Nanobody design against an IS110 family transposase from Actinomycetes

Target sequence: MTSMTVGPTEQVVSRQIIIGVDTHKYAHVAVALDHLGARIAAQHVAANREGYAQLEAWAASLAGNGRVLAYGVEGTGSYGVGLASFLRRAGHRVIEVNRGDRRSRRSNGKSDTLDAEAAARAVLGIARRSRSQPTGPLR

Starting nanobody, numbered sequentially along the chain: EVQLVESGGGLVQAGGSLRLFCAASGFTFSDYSMAWLRQAPGKRREWVALISSYGFTRYADSVKDRFTISRDNAKNTVSLQMNSLKPEDTAIYFCARYLGGRPDLWGQGTQVTVSS

The two are predicted to dock like this:
Amino acid sequence: MTSMTVGPTEQVVSRQIIIGVDTHKYAHVAVALDHLGARIAAQHVAANREGYAQLEAWAASLAGNGRVLAYGVEGTGSYGVGLASFLRRAGHRVIEVNRGDRRSRRSNGKSDTLDAEAAARAVLGIARRSRSQPTGPLR
Amino acid sequence: EVQLVESGGGLVQAGGSLRLFCAASGFTFSDYSMAWLRQAPGKRREWVALISSYGFTRYADSVKDRFTISRDNAKNTVSLQMNSLKPEDTAIYFCARYLGGRPDLWGQGTQVTVSS
């Protein structure tokens, strides 16, 4: 008699994820979404090269055997310039996210996470449209 | 050329320890995140551990607190210290270079067999 008990099926983490980043002078906040838009995790890192590497490693671990489809980074010409440069040199797709009014985001940690999530959602939509899409009635 | 060569695999009893090594050549090793993945018979290749260019480490839940990834940029090597080994750790272990958030270069792998 075979008593092969099905233990936890070893499930390999394999996600296609999008990372959105809300950038600030001394720190960045990142949110990861899966390819369906479900929020997976959030991370805070310092706005320096060690923080950029930490963020990259964090994202890779969330993707596991999958991949990071893109980073949506706010302020790639301002507070986000260092991160964007680091990620592009490492071969990642970085999409600049142009956010509108930033006034409502005064010094609120929960607001930073929501802004990072919004950046990820903007990239998700852009990534879907970066593929050639049929023109015509399916618009 | 550009390559990764794993070594250090073998047969070990459950509860034992083993250290794997990965030698990298043909690229600027210190610029890349490096990882170990494994594939058990009949299973998908599984991500195990990652170490960033700055030394930040991440582990799969199944190996956390038992395995330690490290790198030596002077010797272009990545190591995996595996403690408290279990039969379910039996697999071919692959060293990988990461680019753009995913493996882009693999070694041929080294077999680890954990007996009861």
């Amino acid at each position: 008699m075979t008593s092969m008990t099905v233990g936890p099926t070893e499930q390999v983490v394999s996600r296609q994820i999008i990372i959105g980043v809300d950038t600030h002078k001394y720190a960045h906040v990142a949110v990861a979404l899966d390819h369906l838009g479900a929020r997976i995790a959030a991370q805070h890192v310092a706005a320096n090269r060690e923080g950029y590497a930490q963020l990259e490693a964090w994202a890779a671990s969330l993707a596991g055997n999958g991949r990071v489809l893109a980073y949506g980074v706010e302020g790639t010409g301002s507070y986000g310039v260092g991160l964007a440069s680091f990620l592009r040199r490492a071969g990642h797709r970085v999409i600049e996210v142009n956010r509108g009014d930033r006034r409502s985001r005064r010094s609120n940690g929960k607001s930073d996470t929501l802004d990072a999530e919004a950046a990820a959602r903007a990239v998700l939509g852009i990534a879907r449209r970066s593929r050639s899409q049929p023109t015509g009635p399916l618009r | 050329e550009v390559q990764l060569v794993e070594s250090g695999g073998g047969l070990v009893q459950a509860g034992g320890s083993l250290r794997l090594f990965c030698a990298a050549s043909g690229f600027t090793f210190s610029d890349y995140s490096m990882a170990w993945l494994r594939q058990a018979p009949g299973k998908r290749r599984e991500w195990v551990a990652l170490i960033s260019s700055y030394g930040f480490t991440r582990y799969a839940d199944s190996v956390k607190d038992r395995f330690t990834i490290s790198r030596d940029n002077a010797k272009n090597t990545v190591s995996l210290q595996m403690n408290s080994l279990k039969p379910e750790d039996t697999a071919i272990y692959f060293c990988a270079r990461y680019l753009g958030g995913r493996p882009d270069l693999w070694g041929q792998g080294t077999q680890v067999t954990v007996s009861s």

All structures and effects on binding described here were computed, not measured.

Step 1. The pair p.Tyr98Arg + p.Gly101Ala gave a far poorer predicted binder than the starting design. In the binder's CDR3, Tyr98 had grazed target Ala60 and Gly64, while Gly101 lay lightly against target Gly66, Arg67, Val68 and His92. The variant could not be placed reliably, leaving the responsible replacement unknown.

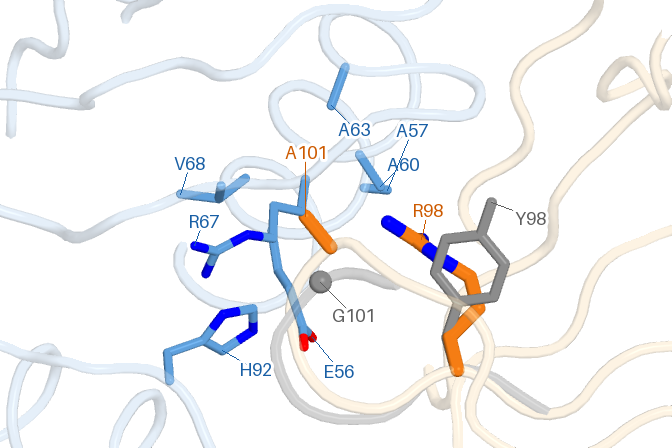
Replacements p.Tyr98Arg + p.Gly101Ala, overlaid on the earlier pose near target Ala60, Arg67 and His92, with old side chains gray, new ones orange and target residues blue. In every panel, a dashed line is a polar contact in that particular model; the description keeps to bonds found in a majority of the models.

Step 2. Applied to the starting design, p.Phe56Ile + p.Leu99Glu was predicted to be severely damaging. The binder's CDR2 Phe56 had rested on target helix residues Glu50, Ala53 and Gln54, and its Leu99 had brushed target Ala90 and Gly91. No dependable pose emerged; a carboxylate may have been a poor match for that small, uncharged patch.

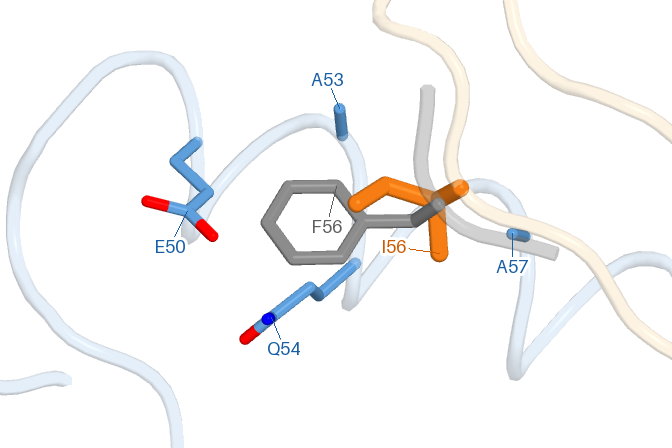
Replacement p.Phe56Ile near target Glu50, Ala53 and Gln54.

Step 3. With p.Ser52Ala + p.Phe56Ile, the nanobody was a better predicted binder and became the best design so far. In CDR2, Ala52 skimmed target Ala53 and Ala57 as serine had, and Ile56 kept phenylalanine's partners. Compact nonpolar groups plausibly suited this alanine-rich helix, though neither replacement could be credited alone. Isoleucine's acceptance here pointed to Glu99 as the trouble in step 2.

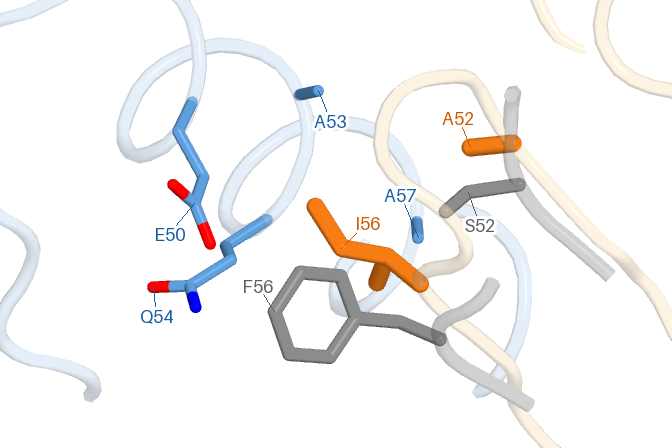
Replacements p.Ser52Ala + p.Phe56Ile beside target Glu50, Ala53, Gln54 and Ala57.

Step 4. Next, p.Tyr54Trp + p.Gly101Thr was expected to hurt greatly. Binder Tyr54 had lain against target Arg49 and Glu50, with Gly101 just reaching target Gly66 and His92. The variant's position was uncertain. Both replacements added bulk, and, as in step 1, a side chain at 101 may have crowded the target loops.

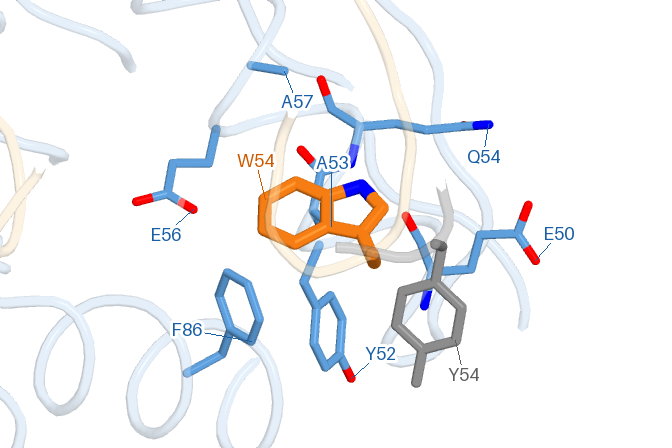
Replacement p.Tyr54Trp, overlaid on the earlier pose near target Glu50, Ala53 and Gln54.

Step 5. On its own, p.Gly100His made a much poorer predicted binder. Binder Gly100 had formed a backbone-to-backbone hydrogen bond with target Ala90, and the variant had no credible pose. That close approach probably required glycine's small size or conformational freedom.

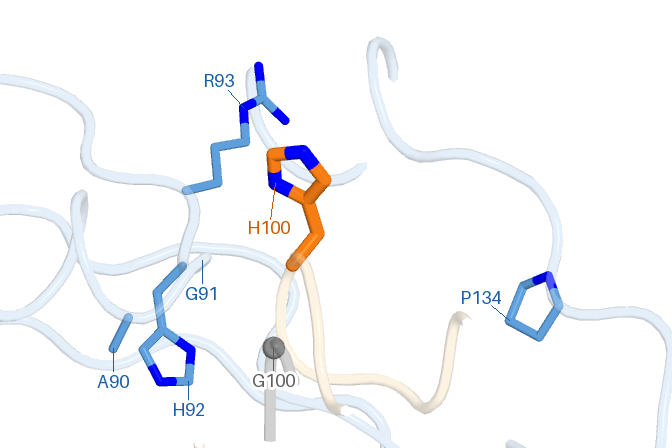
Replacement p.Gly100His near target Ala90, Gly91 and His92.

Step 6. The replacement p.Leu99Phe was predicted to be advantageous and was carried forward. Leucine had leaned on target Pro137, whereas phenylalanine settled on target Ala90 and Gly91. A flat ring probably covered this exposed stretch of backbone more fully, outweighing the loss of binder Ile56's contact with target Glu50.

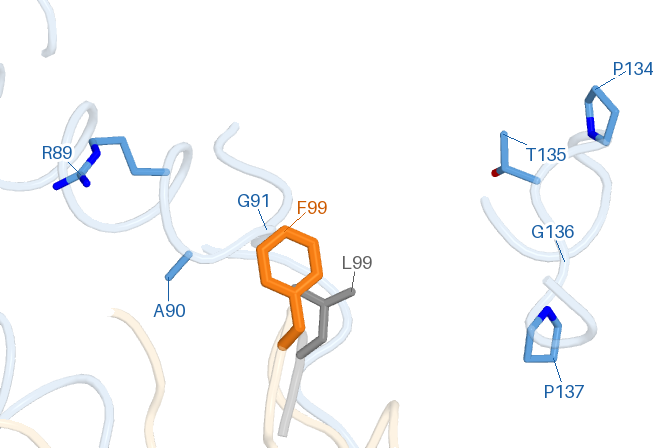
Replacement p.Leu99Phe among target Ala90, Gly91 and Pro137.

Step 7. Combining p.Arg58Gln + p.Phe99Leu was expected to hurt badly. The binder's CDR2 Arg58 had stretched over target Ala57, Trp58 and Ser61, and Phe99 had covered target Ala90 and Gly91. No convincing pose remained. Undoing step 6 probably contributed, but the shorter side chain at 58 could also have mattered.

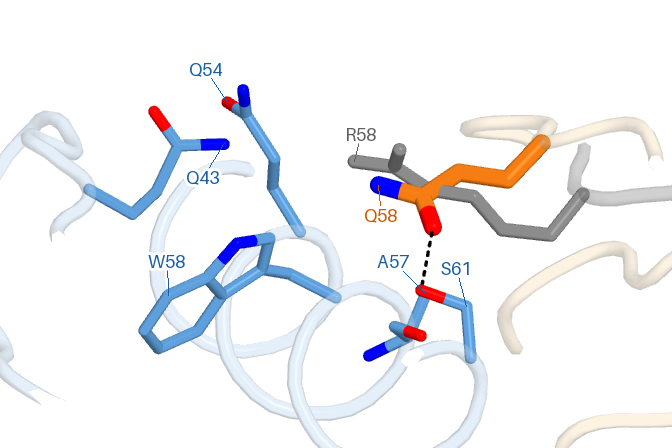
Replacement p.Arg58Gln near target Ala57, Trp58 and Ser61.

Step 8. Together, p.Tyr54Phe + p.Phe99Tyr were predicted to be tolerated, without displacing the best design so far. Binder Phe54 still met target Arg49 and Glu50, and Tyr99 still met target Ala90 and Gly91. The rings seemed to matter more than the hydroxyls, unless opposing effects had cancelled.

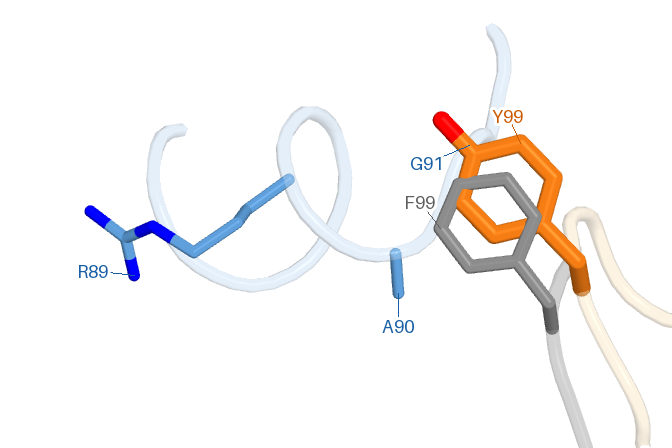
Replacement p.Phe99Tyr beside target Arg89, Ala90 and Gly91.

Step 9. Alone, p.Tyr54Phe left predicted binding essentially unchanged and was not kept. Either ring lay against target Arg49 and Glu50. Binder Tyr54 had hydrogen-bonded to that arginine in the starting design, but its hydroxyl appeared dispensable by this stage.

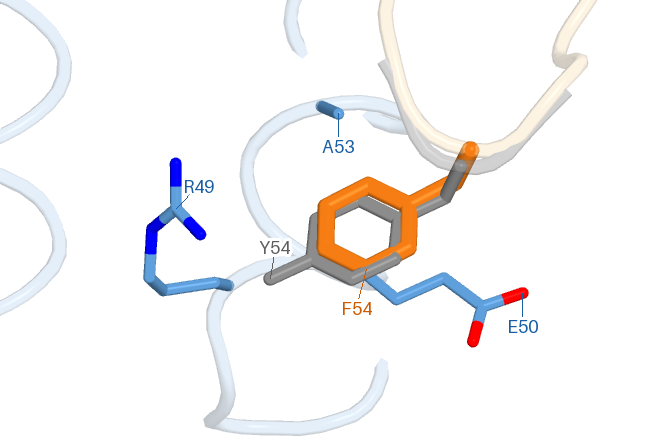
Replacement p.Tyr54Phe beside target Arg49, Glu50 and Ala53.

Step 10. The pair p.Ile56Leu + p.Arg102Lys was predicted to be highly damaging. Binder Ile56 had sat on target Ala53 and Gln54, and CDR3 Arg102 on target Arg67 despite their shared charge. The variant could not be positioned with confidence. Leucine branches differently from isoleucine, and lysine lacks the flat guanidinium that lets arginines stack, so either conservative change might have spoiled the fit.

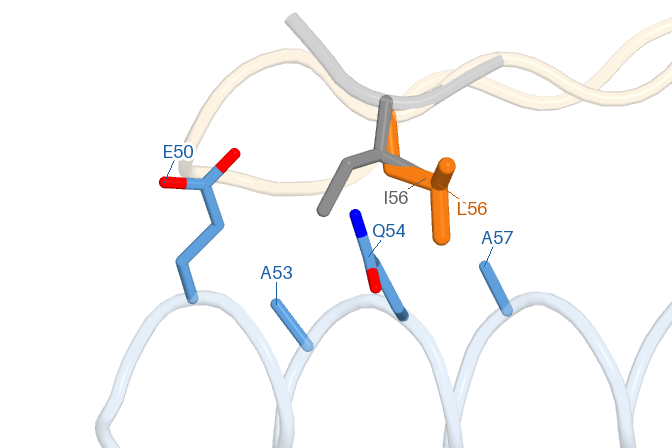
Replacement p.Ile56Leu, overlaid on the earlier pose near target Ala53, Gln54 and Ala57.

Step 11. For p.Gly55Ser, the predicted effect was neutral, and glycine stayed. Neither residue at this CDR2 position made lasting contact with the target, so the added hydroxyl apparently had nothing to engage.

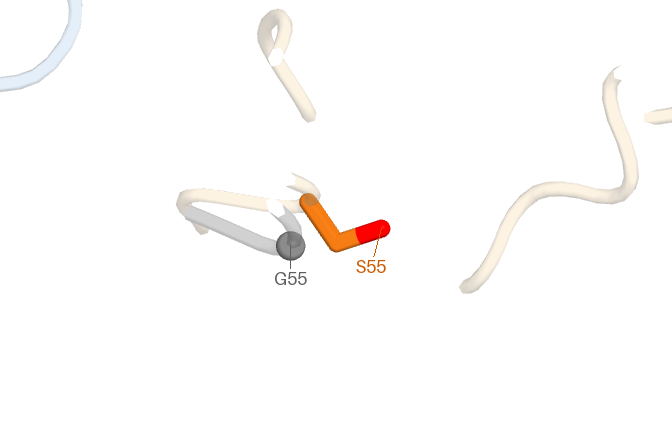
Replacement p.Gly55Ser, with no target residue near enough to be drawn.

Step 12. Introducing p.Ala52Leu + p.Tyr54Lys produced a far poorer predicted binder. Where alanine had grazed target Ala57, Leu52 pressed on both Ala53 and Ala57. Binder Lys54 gave up the ring's packing on target Arg49 and Glu50, reaching Ala53 and bringing positive charge near Arg49. Binder Leu50 also lost target Ala57, and binder Arg58 lost target Trp58. Repulsion, a leucine wedging CDR2 off the helix, or both could have been responsible.

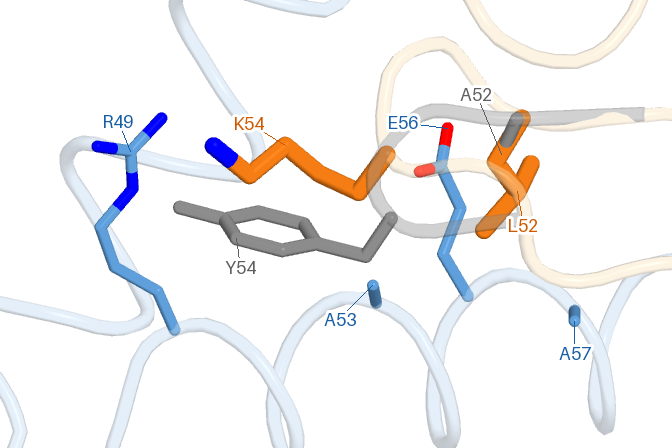
Replacements p.Ala52Leu + p.Tyr54Lys near target Arg49, Ala53 and Ala57, with the old binder overlaid on the new pose.

Step 13. By itself, p.Arg58Gln was predicted to be tolerated, though it was not adopted. Glutamine kept target Ala57 and Ser61 but no longer reached target Trp58, suggesting that arginine's length and charge were unnecessary. The large drop in step 7 therefore seemed to involve losing binder Phe99, perhaps compounded by the glutamine.

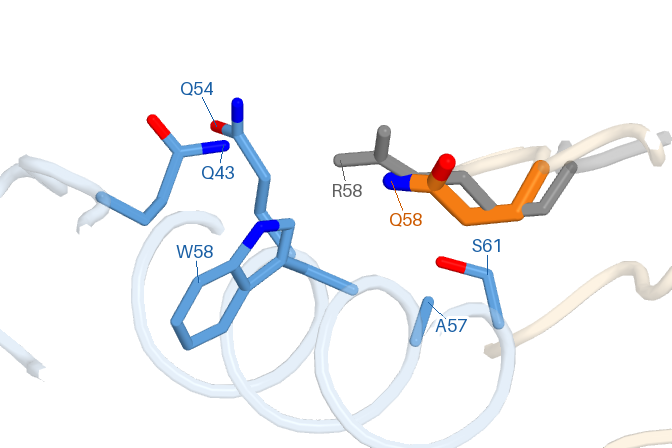
Replacement p.Arg58Gln beside target Ala57, Trp58 and Ser61.

Step 14. The combination p.Gly101Gln + p.Arg102Asp was expected to hurt severely. Binder Gly101 had skirted target Gly66, Arg67 and His92, while Arg102 rested on Arg67. Aspartate might in principle have paired with that target arginine, yet no trustworthy pose was found. Lost arginine packing or crowding at 101 could have outweighed any attraction.

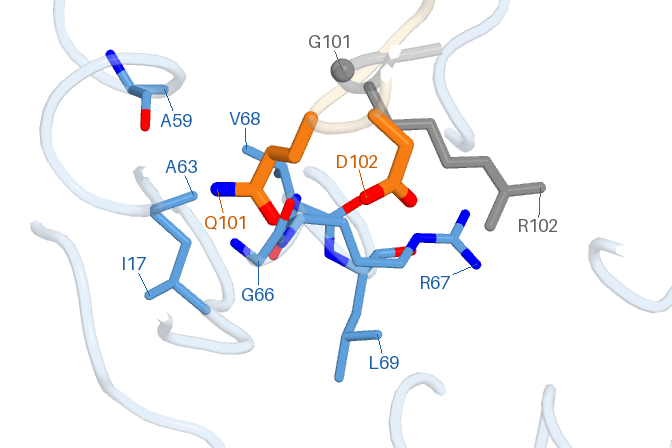
Replacements p.Gly101Gln + p.Arg102Asp, overlaid on the earlier pose near target Gly66, Arg67 and Val68.

Step 15. Taken alone, p.Phe99Tyr gave neither a better nor a poorer predicted binder, and phenylalanine remained. Tyrosine covered the same target residues, Ala90 and Gly91. Along with step 9, this argued against cancelling effects in step 8.

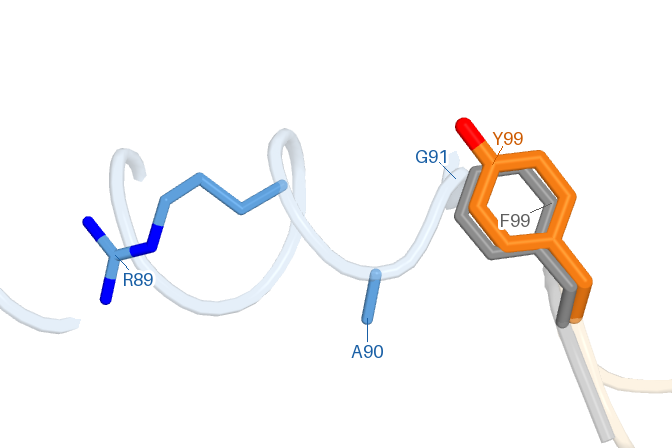
Replacement p.Phe99Tyr against target Arg89, Ala90 and Gly91.

Step 16. With p.Tyr54Ser + p.Ile56Phe came a much poorer predicted binder. Ser54 only brushed target Arg49 and Ala53, where tyrosine had packed against Arg49 and Glu50. Phe56 lay on target Glu50 and Ala53 instead of Ala53 and Gln54. The binder shifted, and in its framework Glu46 lost target Val12 and Trp47 lost a backbone hydrogen bond to target Asn65. Removing the ring at 54 plausibly loosened the interface, although partly reversing step 3 may have contributed.

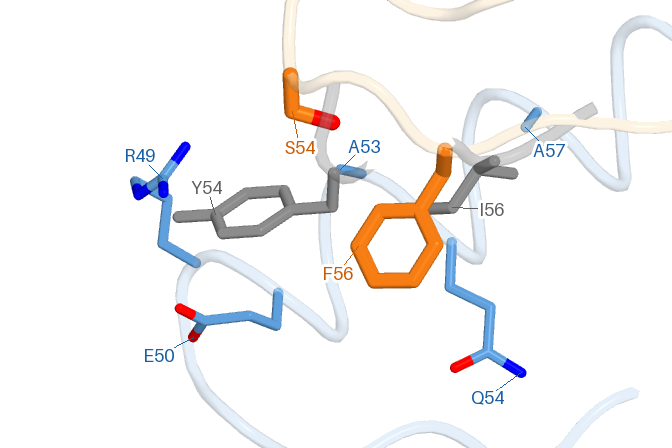
Replacements p.Tyr54Ser + p.Ile56Phe along target Arg49, Glu50, Ala53 and Gln54.

Step 17. The single replacement p.Ile56Tyr was predicted to be very damaging. Isoleucine had fitted against target Ala53 and Gln54, but tyrosine yielded no reliable pose. Since the starting design had accommodated phenylalanine here, the hydroxyl's extra reach or polarity may have mattered beyond the ring's bulk.

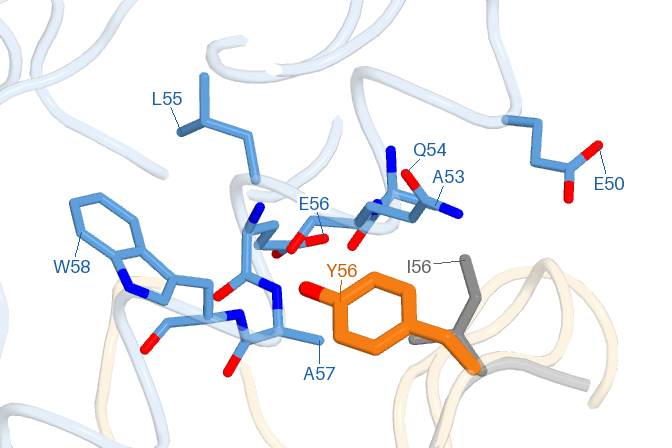
Replacement p.Ile56Tyr, overlaid on the earlier pose near target Glu50, Ala53, Gln54 and Ala57.

Step 18. The pair p.Arg58Val + p.Pro103Tyr was expected to help and was kept. Valine held target Ala57 and Ser61 but not Trp58. In CDR3, Tyr103 lightly touched target Ala60 and Gly64, whereas proline had made no persistent contact. Binder Leu37, Ile56 and Tyr98 gained packing on target Asn65, Glu50 and Glu56, respectively, while binder Trp47 lost its backbone hydrogen bond to Asn65. The nanobody may have seated more snugly, but the replacements' separate contributions were unresolved.

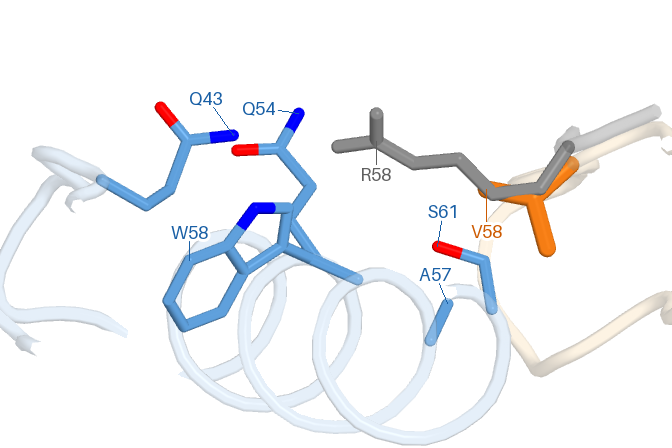
Replacement p.Arg58Val beside target Ala57, Trp58 and Ser61.

The best design overall came from step 18 and carried p.Ser52Ala + p.Phe56Ile + p.Arg58Val + p.Leu99Phe + p.Pro103Tyr. It was a far better predicted binder than the starting nanobody, with a confidently modelled interface.

Final sequence: EVQLVESGGGLVQAGGSLRLFCAASGFTFSDYSMAWLRQAPGKRREWVALIASYGITVYADSVKDRFTISRDNAKNTVSLQMNSLKPEDTAIYFCARYFGGRYDLWGQGTQVTVSS

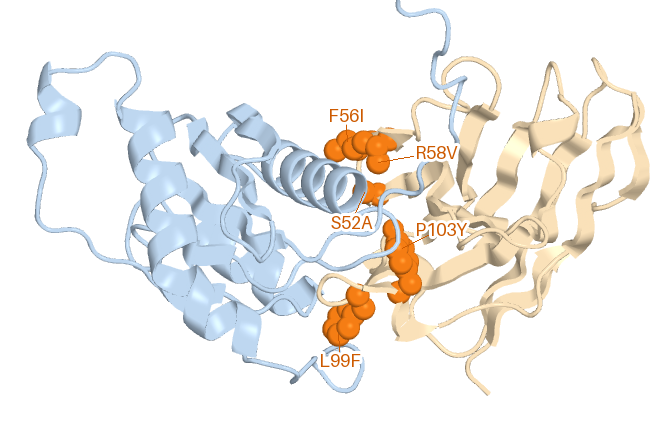
The whole final complex, with the target pale blue, the binder pale orange and side chains differing from the start as orange spheres.

Against the target helix from Arg49 to Ser61, the predictions favored a binder with tyrosine or phenylalanine at 54 and compact nonpolar neighbors: Ala52, Ile56 and Val58, alongside the untested Leu50. Binder Leu37, Arg45, Glu46 and Trp47 supplied framework packing, and CDR1 Asp31 formed a salt bridge with target Arg139, though none of these was varied.

In CDR3, they favored phenylalanine or tyrosine at 99 over target Ala90 and Gly91, followed by glycines at 100 and 101, whose backbones hydrogen-bonded to target Ala90, Val68 and His92 in the final model. The best design also kept Tyr98 against target Glu56, Ala60 and His92, and Arg102 against target Arg67, with Tyr103 having arrived alongside Val58.

The clearest changes to avoid in the binder were histidine at 100 and tyrosine at 56, each predicted to be very damaging alone. Glutamate at 99, leucine at 52 or 56, tryptophan, lysine or serine at 54, and replacing Tyr98, Gly101 or Arg102 were also disfavored, but only on the evidence of paired replacements.